The target was UPF0102 protein ATK06_1604 from Corynebacterium: MTQLHTRGNTAQLKNQWMQELGRQGEAFVAGYYRDRGYRIIDMNVRYRCGEIDVIAQDVDNTVVFIEVKTRTTNDFGGVESVDHRKLRKLRAAATEWLRSRPWVECRFDVVALTVMGHHVGLGGEKHWLFNVDSYQGVECGAA

The starting design was a 72-residue minibinder: MEEKIREVKRLYSEGKKDEAVKVVFENIEEFKKYGNVYARLPPIDGIERVALLRVDENGEVSLFIFMFRTHR

Modelled complex:
Amino acid sequence: MTQLHTRGNTAQLKNQWMQELGRQGEAFVAGYYRDRGYRIIDMNVRYRCGEIDVIAQDVDNTVVFIEVKTRTTNDFGGVESVDHRKLRKLRAAATEWLRSRPWVECRFDVVALTVMGHHVGLGGEKHWLFNVDSYQGVECGAA
Amino acid sequence: MEEKIREVKRLYSEGKKDEAVKVVFENIEEFKKYGNVYARLPPIDGIERVALLRVDENGEVSLFIFMFRTHR
């Protein structure tokens, strides 16, 4: 029985839950990359033209601009549902971030977190069950 | 401070959740400055687990358990 994992209480509570996962999902992805050897440069970088969820750098000094997407099982998962407008905004924000810096190799990654359920643990901690789909080096068009 | 972060991560990786939380509370002011702690937990039946811990500006501890499988 997984009703508690997949059902919110009301539409308002479900919206709050998804907003919380959005915030925590970005922190999770930053840790996910750091655990794999990346250095986290910055998070939640906002410009008028767009925003960047996570900026990481690998050991070869390649800068990675990461878009974090949270979805339910009712959505398309992964990059197939990526809005081209969002990718253009991500590229524009990356261009702004790069403007004040020396030339660096860069790429764009999309990480999709597909929520399978959630519940509150015995100690009051919140548990999320999700699948991680990582799409490295996605095409965002020319900068 | 980095030593305390490593100790918390080690304790979580050994499944010693209560001891990890105790270290956080004993060093609460330092953890307030650090932000999110990402600590691996032992997997269950091939499902990866991570504790994501944050101490906010008021000293309140938030603990989230992320259980996940990695797909490409």

The site combined a target strand with a neighbouring helix. The binder's third strand paired with the target backbone from K126 to V132, while side chains from its sheet covered the helix from Q24 to D35.

All structures and outcomes were computed rather than measured, with each effect taken from a comparison of predicted interfaces. Every variant was built on, and judged against, the best design so far, called the reference.

## Variant 1: L63H

Binder L63, in the third strand, hydrogen-bonded through its backbone to target K126. With histidine there, predicted binding was reduced. No reliable pose emerged, so the cause is uncertain, though histidine may support the strand pairing less well.

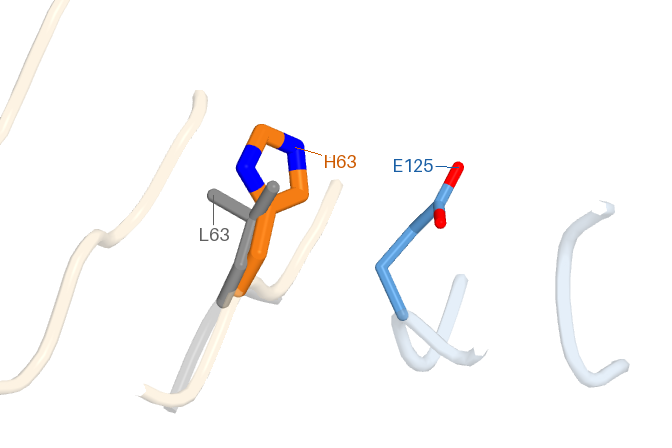
L63H laid onto the reference pose near target E125, with the old side chain gray, the new one orange and the target's residues blue. Dashes in these pictures mark polar contacts in a single prediction; the text counts only contacts that most of the models share.

## Variant 2: R6K, N36F, T70V

Binder loop residue N36 grazed target A27, while R6 (first helix) and T70 (third strand) had no lasting contact. The variant scored below the reference. It could not be placed confidently, and no single replacement can be blamed.

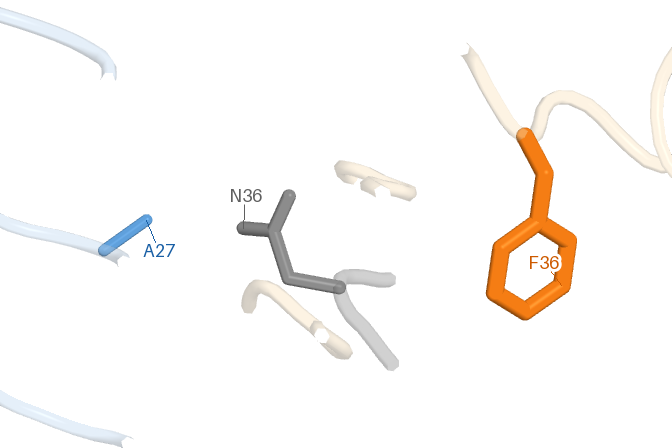
N36F laid onto the reference pose, beside target A27.

## Variant 3: H71Q

At the end of the binder's third strand, H71 only brushed target D133. The predicted effect of glutamine was negative. The pose became uncertain, which so light a contact does not readily explain.

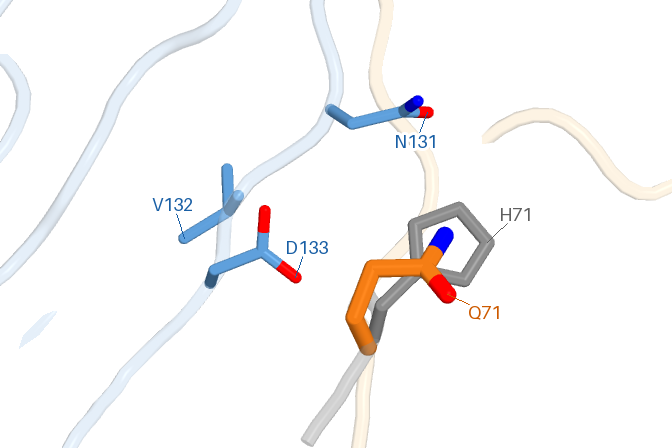
H71Q with target N131, V132 and D133.

## Variant 4: L63K, F64Y, I65H

Binder L63 and I65 paired with the backbone of target K126 and W128, and F64 lay against Q24 and W128. Replacing all three ranked lower and gave no dependable pose. Added polarity along the pairing strand may have been responsible.

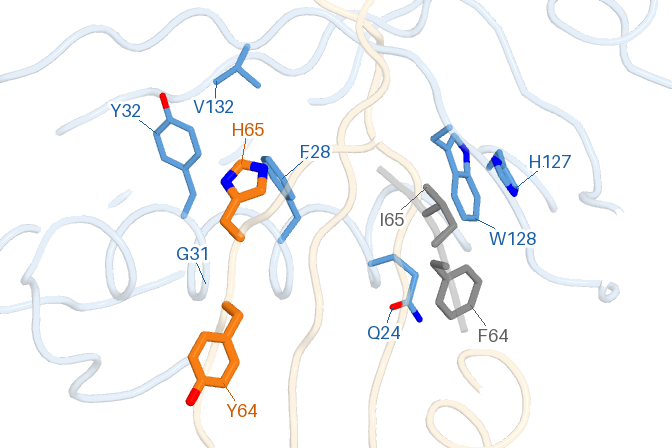
F64Y and I65H laid onto the reference pose, with target residues including Q24, H127 and W128.

## Variant 5: F64Q

Here binder F64, resting on target Q24 and W128, was replaced alone. Glutamine was expected to reduce affinity. The binding mode was unresolved, but a flexible amide is probably a poor substitute for a flat, nonpolar ring beside tryptophan.

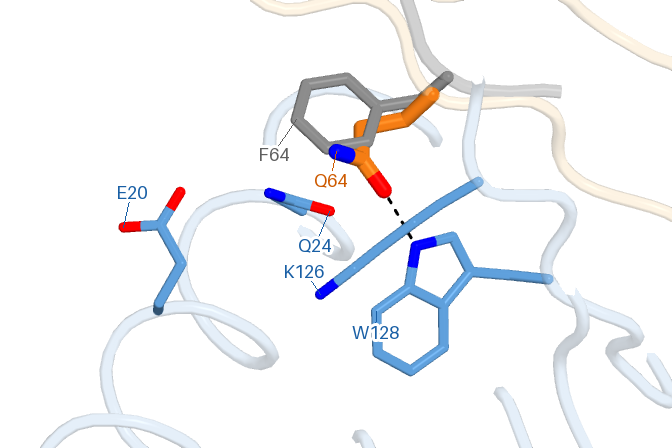
F64Q with target E20, Q24, K126 and W128.

## Variant 6: F64V, F68R, R69Q

Binder F64 changed along with F68, which touched target F28, Y32 and V132, and R69, whose backbone bonded to V132. Predicted binding was reduced, with no trustworthy pose. Losing the ring at 64 and putting a charge into a hydrophobic patch at 68 are both plausible causes.

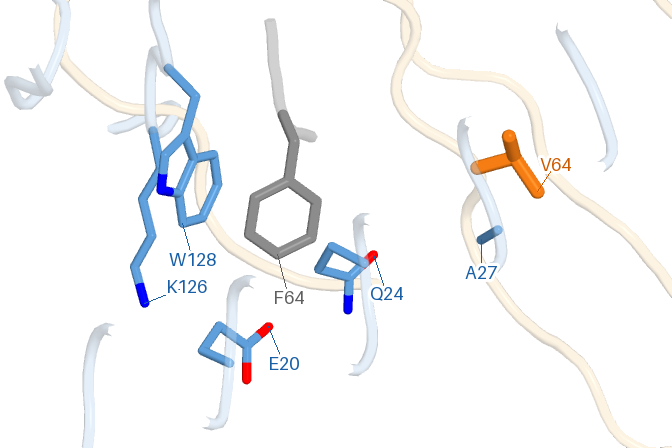
F64V laid onto the reference pose, near target Q24, A27 and W128.

## Variant 7: L52I

From the binder's second strand, L52 reached Q24 and A27 on the target helix. Its isomer isoleucine scored below the reference and left the placement in doubt. Both are hydrophobic, so shape probably mattered: isoleucine branches closer to the backbone.

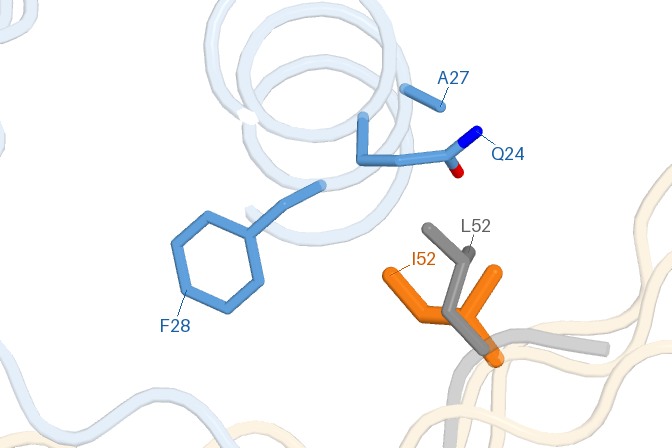
L52I laid onto the reference pose, with target Q24, A27 and F28.

## Variant 8: K17V, N36Y, F68I

Binder K17, in the second helix, skimmed target E125, and N36 skimmed A27. Binder F68 sat against target F28, Y32 and V132. The variant scored far above the reference and took its place, carrying all three replacements forward.

Binder Y36 now lay against target Q24 and A27, I68 kept the old ring's partners, and V17 just reached H127. Elsewhere, binder F25 met target G123, L52 met F28, and R69 extended the backbone pairing to S134. Binder Y38 and R40 lost their packing against target F28 and D35, respectively. Better coverage of the helix or an easier fit at 68 may have helped, but no replacement was tested alone.

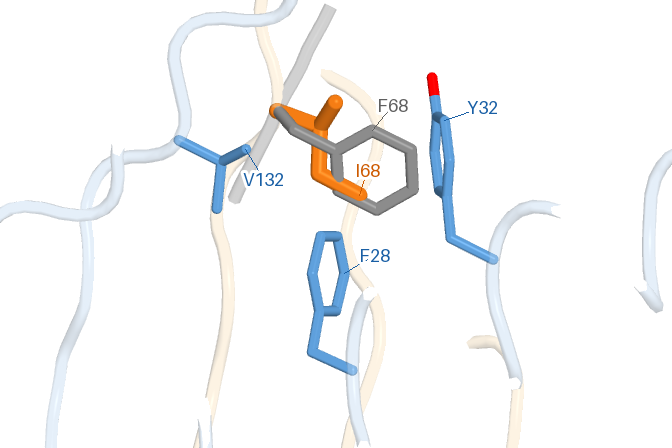
F68I with target F28, Y32 and V132, the old binder laid onto the new pose.

## Variant 9: M67N

Binder M67, in the third strand, paired with the backbone of target F130 and V132. Predicted binding was essentially unchanged, and methionine stayed. Asparagine preserved the pairing and added a hydrogen bond to target N131, suggesting that the backbone did most of the work here.

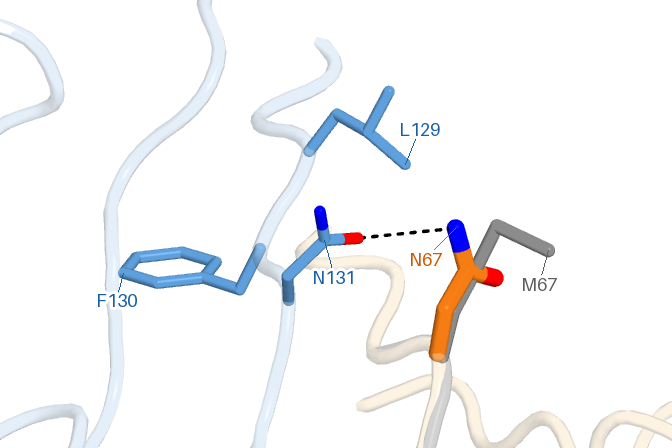
M67N with target L129, F130 and N131.

## Variant 10: Y38T

On the binder's first strand, Y38 covered target G31, Y32 and D35. Threonine ranked lower and made no persistent contact. Glycine leaves a hollow on a helix surface, which a large ring can probably fill but a short side chain cannot reach.

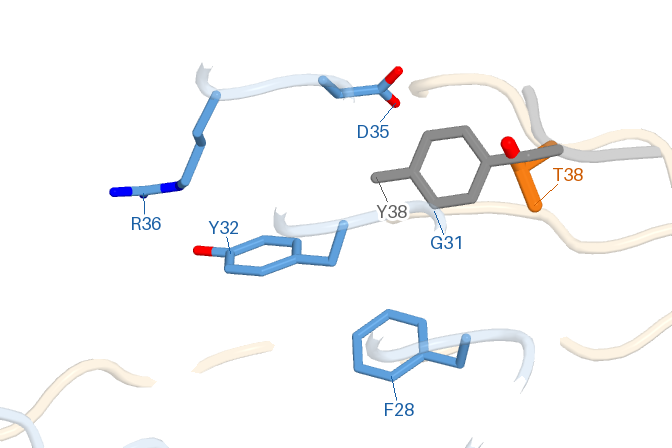
Y38T with target F28, G31, Y32, D35 and R36.

## Variant 11: Y38E, F64V, R72Y

Binder Y38 lay over target G31, Y32 and D35, F64 touched Q24, W128 and F130, and terminal R72 had no stable partner. The predicted effect was strongly negative.

Binder E38 scarcely reached target G31, V64 lost Q24, and L52 lost A27. Binder T70, H71 and Y72 all gained contact with target Q136, which apparently could not offset removing the rings at 38 and 64.

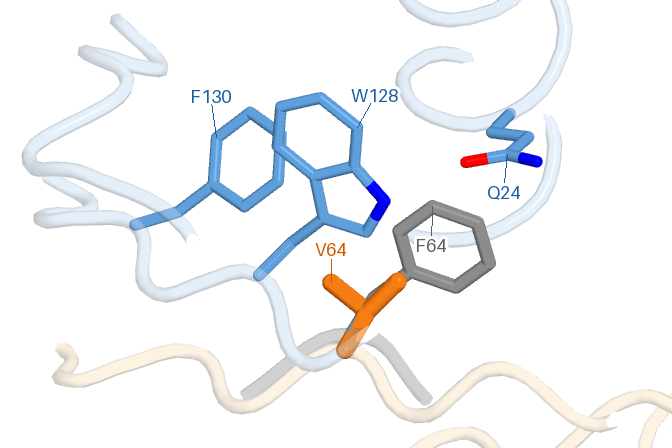
F64V with target Q24, W128 and F130.

## Variant 12: Y12F

Y12, in the binder's first helix, had no regular contact with the target. Removing its hydroxyl improved predicted binding, and this variant became the reference. F12 did not engage the target either, although binder D18 gained packing against target L122 and V61 lost its backbone bond to K126. These contacts do not clearly explain the gain.

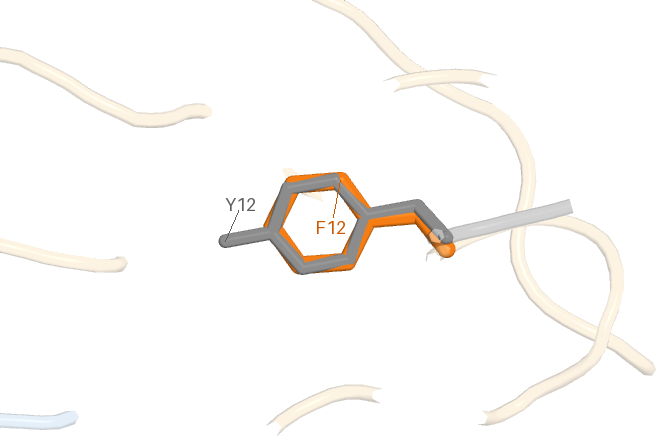
Y12F, with no target residue close enough to be drawn.

## Variant 13: F25R, Y38K, F64M

Binder F25, in the second helix, leaned on target G123 and E125. It changed together with Y38, over target G31, Y32 and D35, and F64, against Q24, W128 and F130. The combination was expected to reduce affinity.

Binder R25 and K38 formed salt bridges with target E125 and D35, while M64 retained only F130. Binder T70 gained a hydrogen bond to target Y32, but R40 lost its bridge to D35, Y36 and L52 left A27, and D18 approached the like-charged E125. The new charge pairs seemingly did not repay the lost packing.

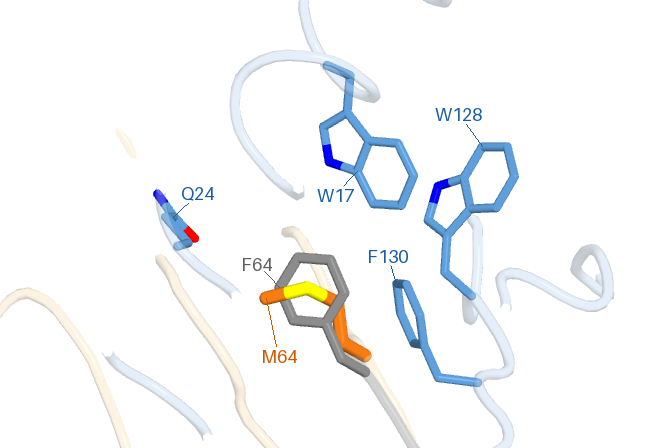
F64M with target W17, Q24, W128 and F130.

## Variant 14: V55I, F66L, I68M

In the binder's third strand, F66 nestled among target F28, L113, F130 and V132, and I68 met F28, Y32 and V132. V55, in its second strand, had no consistent contact. This variant ranked far lower.

Binder L66 lost target L113, M68 kept the same partners, and I55 remained unengaged. Binder Y38, R54 and R69 gained contacts with target F28, Q24 and D133, respectively. An underfilled pocket at 66 is a plausible cause, though the other replacements may have contributed.

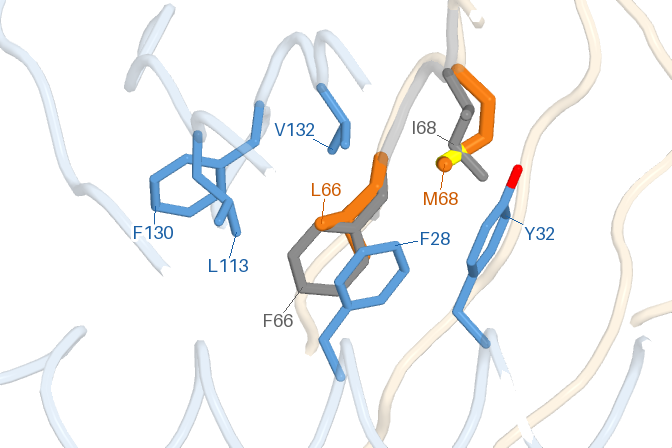
F66L and I68M with target F28, Y32, L113, F130 and V132.

## Variant 15: R40N

Binder R40, on the first strand, formed a salt bridge with target D35. Asparagine scored about level with the reference and was not kept. It hydrogen-bonded to D35 instead, so a neutral polar partner appeared sufficient.

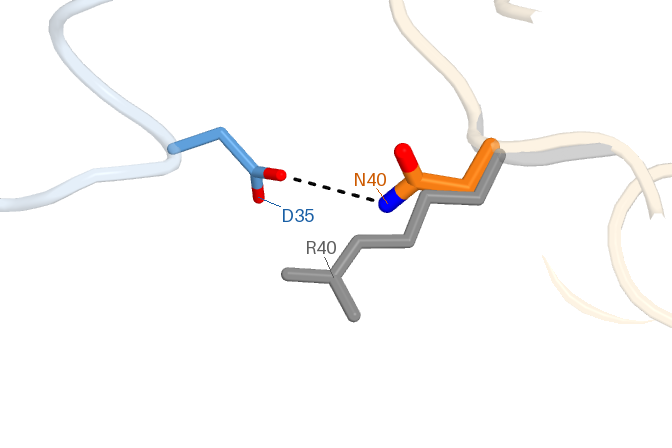
R40N with target D35.

## Variant 16: E48D

From a binder loop, E48 made a salt bridge to target R36. The predicted effect of shortening it was negligible, and glutamate stayed. D48 hardly reached R36, while binder Y36 regained target Q24. The bridge probably contributed little.

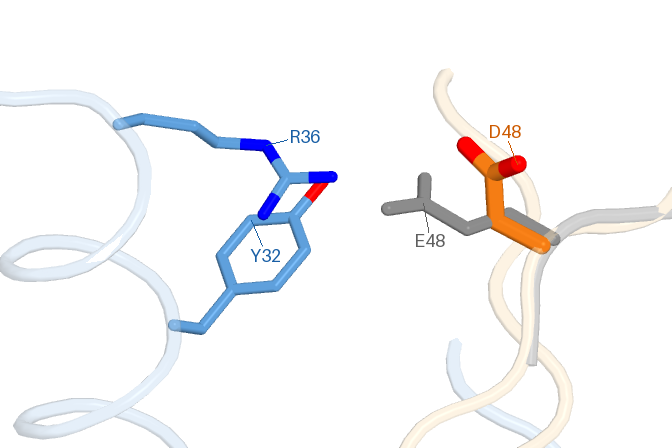
E48D with target Y32 and R36.

## The final design and what the target wants

Variant 12, carrying Y12F, K17V, N36Y and F68I, was the best overall and ranked far above the start, with a confidently predicted interface: MEEKIREVKRLFSEGKVDEAVKVVFENIEEFKKYGYVYARLPPIDGIERVALLRVDENGEVSLFIFMIRTHR

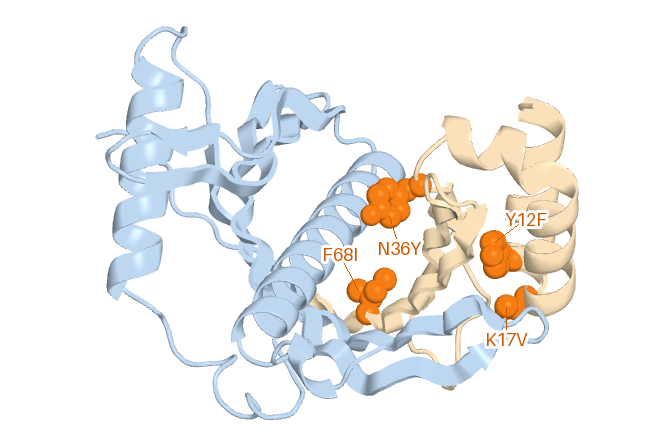
The final complex, with the target pale blue, the binder pale orange and side chains that differ from the start as orange spheres.

The predictions favored a binder strand, residues 63 to 71, paired with the target backbone from K126 to S134 and presenting hydrophobic side chains. Binder F64 lay beside target W128, F66 reached L113, and I68 met F28, Y32 and V132. Against the target helix, they favored leucine at binder position 52 and a large ring at 38. Binder Y36 on that helix and F25 near target G123 completed the packing, although the evidence for positions 25, 36, 66 and 68 came only from combined replacements.

Binder L63, H71 and F12 were also preferred, for less clear reasons, while positions 40, 48 and 67 tolerated the polar alternatives tried. The predictions argued against shrinking the interface rings at 38, 64 and 66, making the strand's packing face polar, or trading aromatic packing for salt bridges.